# Antibody Fv variants against GreA

The target is bacterial transcription elongation factor GreA: MDNHNDKIQFTPSGLEELKTELTELKDLKLPSAIERVARARDFGDLSENAEYHAAKEELSFIEGRLEELEDIIAKAQVVGSPSHGSIDIGCKVTIDLNGSEHTYEIVGDWEADPLKKKISHTSPLGQALLGKKKGESVEFEAPAGKVVYKIKKIH

Starting Fv, with heavy (HC) and light (LC) chains each numbered sequentially: VH: QVQLVQSGAEVKKPGASVKVSCKASGYTFTNYNMHWVRQAPGQGLEWMGYIYAGDGTKKYAQNFQDRVTMTRDTSISTAYMELSRLRSDDTAVYYCARLKQRDGYFAGFEYWGQGTTVTVSS VL: DIVMSQSPSSLSASVGDRVTITCKSSQSLKIRNFPYDYLAWYQQKPGKSPKLLIYWADTLDSGVPDRFSGSGSGTDFTLTISSLQPEDFATYYCQQLLIELTFGQGTKLEIK

All structures and binding effects here are model predictions, and experiments might show otherwise.

## 1. HC G104→L

HC G104, in CDR-H3, makes only a backbone hydrogen bond to target Y149. With leucine in place, the Fv is predicted to bind better, and this mutant becomes the working design. Leucine packs against target I95, L97, Y104, L125 and Y149, and its backbone bond moves to target Y104. It likely fills a hydrophobic pocket that glycine leaves empty.

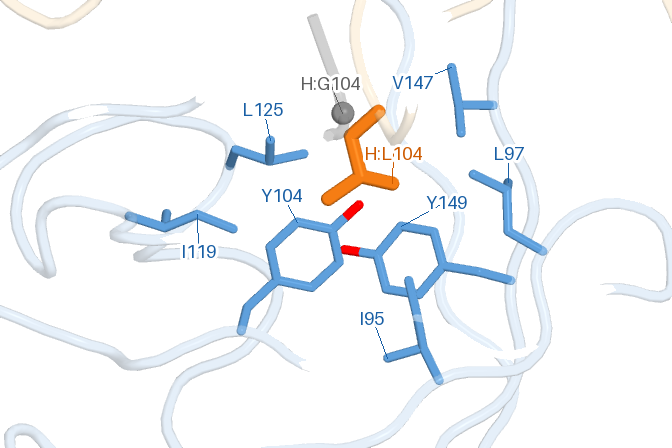
HC G104→L (old residue gray, new orange) among target I95, L97, Y104, L125 and Y149 (blue). The close-ups each come from a single predicted structure, whose polar contacts are dashed; a bond that most other predictions lack is treated as absent in the text.

## 2. LC N33→G

LC N33, in CDR-L1, rests against target S120 and S123. Checked in silico, glycine looks like an upgrade and is kept. It only grazes the target, but LC I31 and R32 now pack against target P124 and T122, respectively. Removing the side chain may let the loop settle closer.

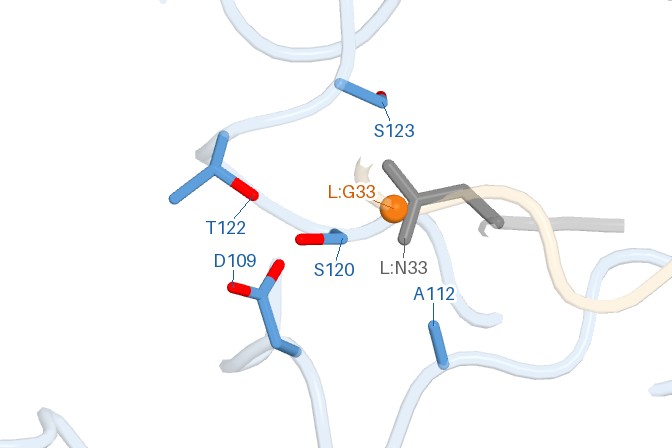
LC N33→G near target S120, T122 and S123.

## 3. HC D103→T

HC D103, in CDR-H3, forms a salt bridge with target K117, hydrogen-bonds to H102 and packs against Y104. For the threonine mutant, predicted binding deteriorates, so aspartate stays. Threonine keeps only the target Y104 contact, apparently giving up polar interactions without adding packing.

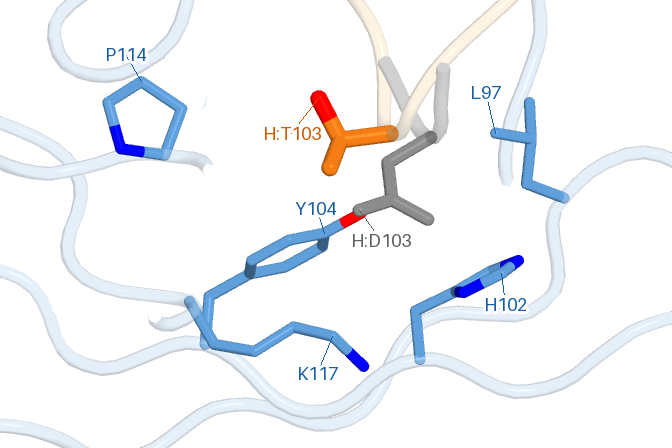
HC D103→T beside target H102, Y104 and K117.

## 4. HC R102→I + HC D103→V + LC T59→I + LC I99→S

HC R102 skims target L115, while HC D103 engages target H102, Y104 and K117. LC T59 (CDR-L2) has no stable contact, and LC I99 (CDR-L3) brushes target P143. With these mutations, modelled binding is better, and all four enter the working design.

Both new isoleucines pack against target L115, and the valine against target L97, H102 and Y104. LC S99 stays peripheral. Added hydrophobic contact plausibly outweighs the lost salt bridges to target K117 and, from LC R32, to target D109, though no single mutation can be credited.

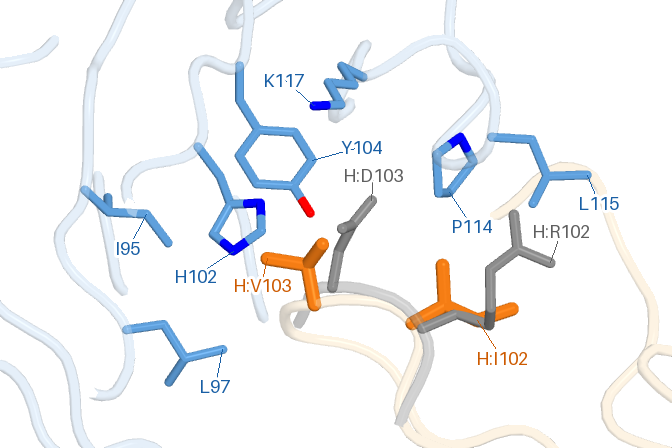
HC R102→I + HC D103→V near target L97, H102, Y104 and L115.

## 5. HC F106→S + LC R32→D + LC P35→G + LC L101→I

HC F106 covers target A142, A144, G145 and V147. LC R32 meets target T122, LC P35 target A112 and P114, and LC L101 target A144. In silico, the combination looks like a large downgrade and is dropped. Contact fades at all four positions. Losing the phenylalanine ring is a likely contributor, but its effect is not isolated.

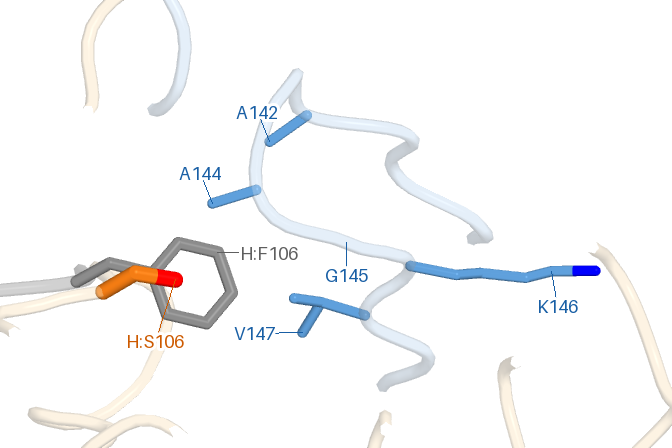
HC F106→S facing target A142, A144, G145 and V147.

## 6. HC V103→D + LC K30→S + LC R32→K + LC L98→Y

HC V103 lies against target L97, H102 and Y104, and LC R32 against target T122. LC K30 has no lasting contact, and LC L98 grazes target P143. For this mutant, predicted binding is essentially unchanged, and the working design stands. Aspartate regains its bonds to target H102 and K117, while the LC contacts stay similar. Those bonds may offset the lost valine packing.

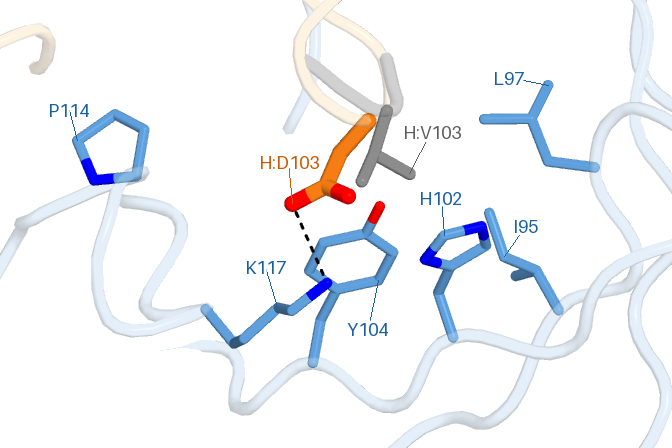
HC V103→D beside target L97, H102, Y104 and K117.

## 7. HC T57→Y

HC T57, in CDR-H2, packs against and hydrogen-bonds to target K146. With tyrosine in place, the Fv is expected to bind about the same, so threonine stays. Tyrosine touches target E141 and K146 and shifts the hydrogen bond to E141, seemingly an even trade.

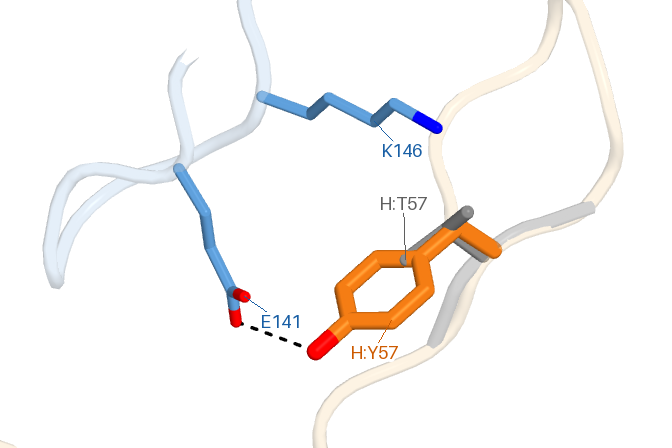
HC T57→Y near target E141 and K146.

## 8. HC D55→N

HC D55, in CDR-H2, forms a salt bridge with target K146 but sits near the like-charged E139. Checked computationally, asparagine looks like a wash and is not kept. It scarcely reaches either residue, so losing an attraction and a repulsion together may cancel out.

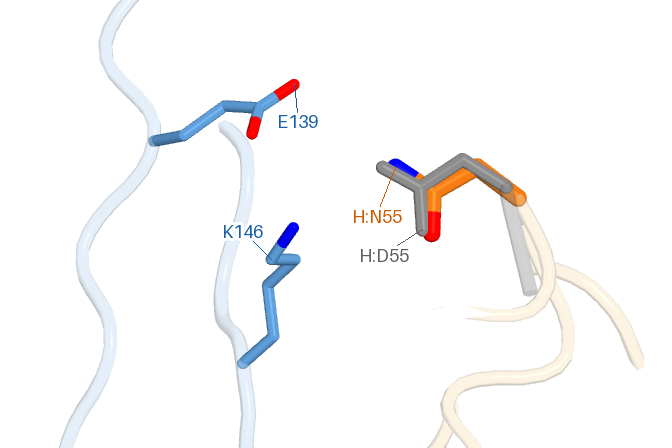
HC D55→N near target E139 and K146.

## 9. HC Y52→S + HC T57→Q + LC Y36→N + LC S99→L

HC Y52 lies on target K146 and V148, and HC T57 bonds to the same lysine. LC Y36 hydrogen-bonds to target D113 and covers P114 and L115, while LC S99 skims target P143. For this mutant, predicted binding deteriorates sharply, and nothing is carried forward.

HC S52 loses stable contact, and LC N36 only brushes target P114. HC Q57 keeps the hydrogen bond, and LC L99 remains marginal. The two missing tyrosines are the likeliest cause, in unknown shares.

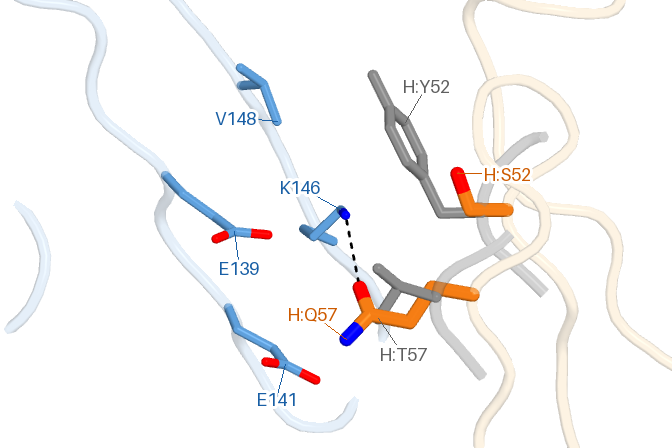
HC Y52→S + HC T57→Q near target K146 and V148.

## 10. HC L104→P

HC L104 sits among target I95, L97, Y104, L125 and Y149. In silico, proline looks like a downgrade, so leucine stays. Proline gains target I119 and a backbone bond to Y149 but loses I95 and L97, suggesting that reaching this side of the pocket matters.

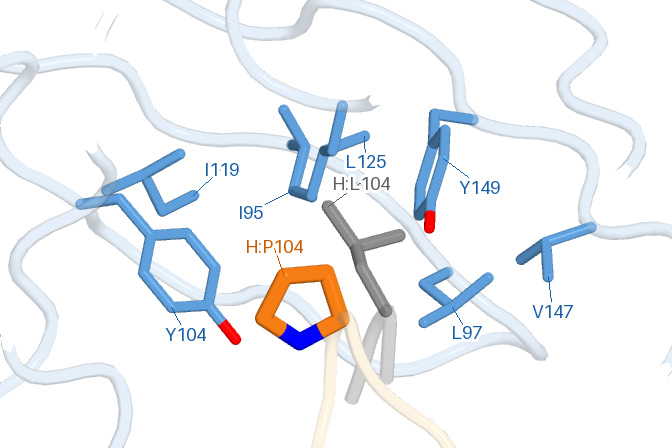
HC L104→P among target I95, L97, Y104, I119 and Y149.

## 11. HC N31→Y

HC N31, in CDR-H1, leans on target N98. With tyrosine in place, computed binding is about the same, and asparagine is retained. The ring meets the same residue, so its extra bulk appears to add little.

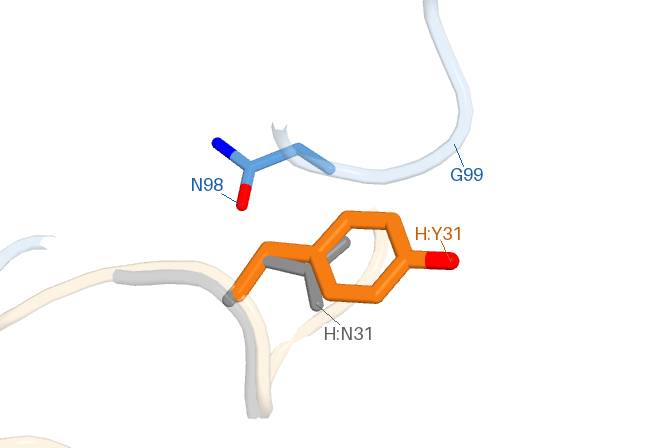
HC N31→Y beside target N98 and G99.

## 12. HC D55→I

HC D55 pairs with target K146, close to E139. For the isoleucine mutant, predicted binding holds about level, and aspartate stays. Isoleucine makes only glancing contact with both, again suggesting that this charge brings little net benefit.

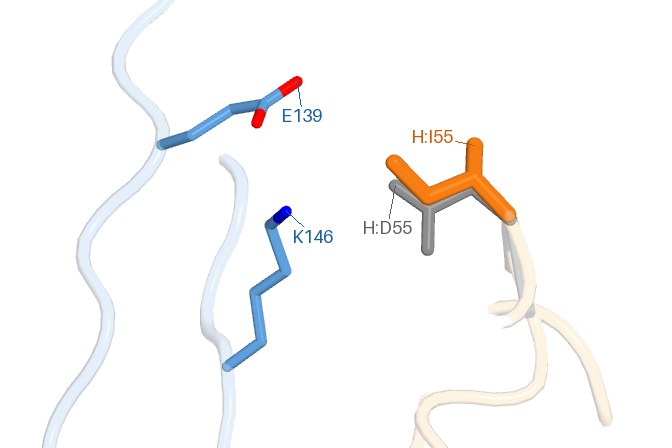
HC D55→I near target E139 and K146.

## 13. HC Y52→F

HC Y52, in CDR-H2, packs against target K146 and V148. With phenylalanine in place, the Fv is predicted to bind about equally well, and the working design is unchanged. Both contacts survive, so the hydroxyl seems dispensable.

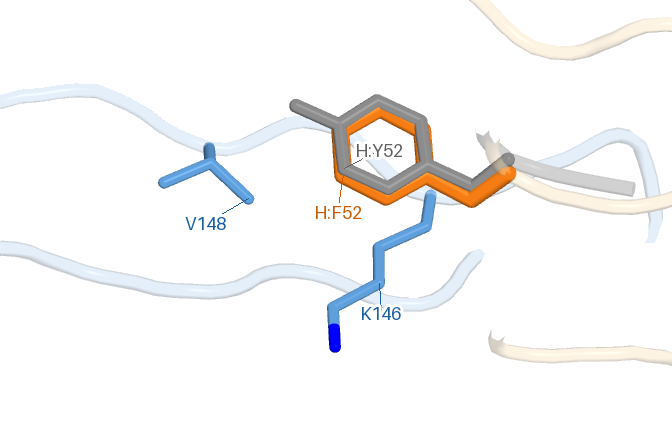
HC Y52→F against target K146 and V148.

## 14. HC Y52→R

Arginine replaces the same ring over target K146 and V148. Checked in silico, it looks like a downgrade and is dropped. It touches the same residues, so contacts alone do not explain the result. A flexible, positive side chain may suit the neighboring lysine less well than a neutral ring.

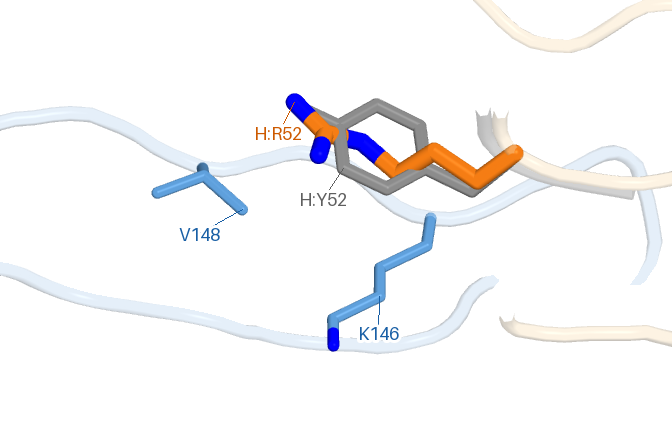
HC Y52→R against target K146 and V148.

## 15. LC G33→L

LC G33 lightly touches target D109, A112, S120, T122 and S123. For the leucine mutant, predicted binding deteriorates greatly, so glycine stays. Leucine packs against all of these but A112, yet LC I31, R32 and Y36 lose their packing on target P124, T122 and P114, respectively. As with asparagine, the side chain probably props the loop away, and a regained salt bridge to target D109 does not compensate.

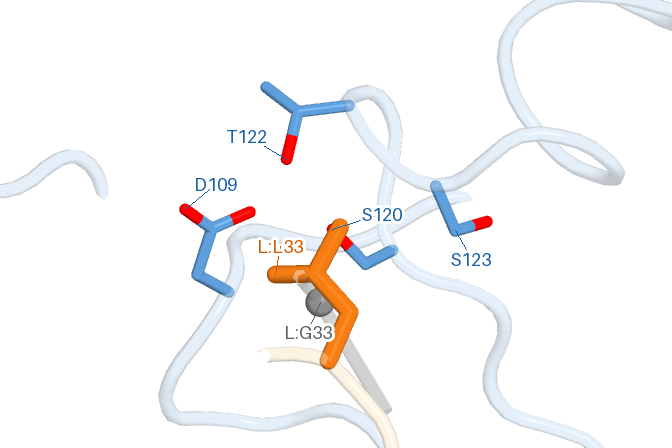
LC G33→L near target D109, S120, T122 and S123.

## 16. HC Y50→F + LC R32→S + LC Y55→R + LC I59→T

HC Y50 covers target A144 and G145, LC R32 meets target T122, and LC I59 meets target L115. Framework residue LC Y55 has no stable target contact. With these mutations in place, modelled binding is far worse, and none is kept.

HC F50 preserves its contacts, but LC S32 loosens, LC T59 and R55 hold nothing steadily, and HC F106 loses target A142. Several packing losses may add up, though the cause cannot be assigned to one mutation.

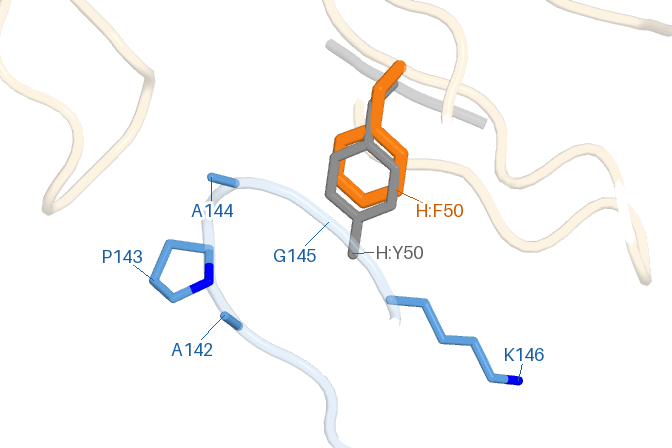
HC Y50→F facing target A142, A144 and G145.

## 17. HC V103→I

HC V103 rests on target L97, H102 and Y104. In silico, isoleucine looks like a wash, and valine stays. The contacts are the same, so the extra carbon seems to fit without adding much.

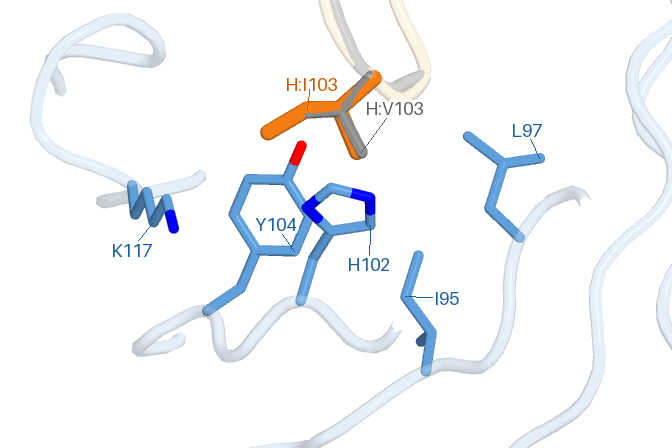
HC V103→I beside target L97, H102 and Y104.

## Final design

The best design carries HC R102→I + HC D103→V + HC G104→L + LC N33→G + LC T59→I + LC I99→S, from mutants 1, 2 and 4. It is predicted to bind far better than the start, with moderate confidence in the modelled interface.

Final Fv: VH: QVQLVQSGAEVKKPGASVKVSCKASGYTFTNYNMHWVRQAPGQGLEWMGYIYAGDGTKKYAQNFQDRVTMTRDTSISTAYMELSRLRSDDTAVYYCARLKQIVLYFAGFEYWGQGTTVTVSS VL: DIVMSQSPSSLSASVGDRVTITCKSSQSLKIRGFPYDYLAWYQQKPGKSPKLLIYWADILDSGVPDRFSGSGSGTDFTLTISSLQPEDFATYYCQQLLSELTFGQGTKLEIK

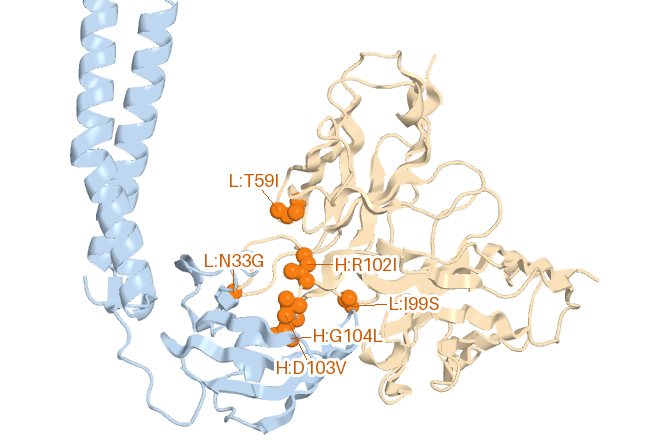
The final complex, with GreA pale blue, the Fv pale orange and side chains that differ from the start as orange spheres.

## What GreA wants from a binder

The predictions favor a hydrophobic CDR-H3, with leucine at HC 104 reaching target I95 and L97. HC 103 takes valine or isoleucine, and aspartate also appears workable. At LC 33 they favor glycine, which seems to let neighboring residues pack. Isoleucines at HC 102 and LC 59 cover target L115, although their benefit is seen only in combination.

HC 52 does best with an aromatic ring over target K146 and V148. HC F106, LC P35 and LC Y36 also look worth preserving, on evidence from combined mutants. HC 31, 55 and 57 tolerate the single mutations tried, without gain.

The predictions disfavor glycine or proline at HC 104, threonine at HC 103, arginine at HC 52 and bulk at LC 33. Extra contacts from one side chain may be a poor bargain when they cost its neighbors theirs.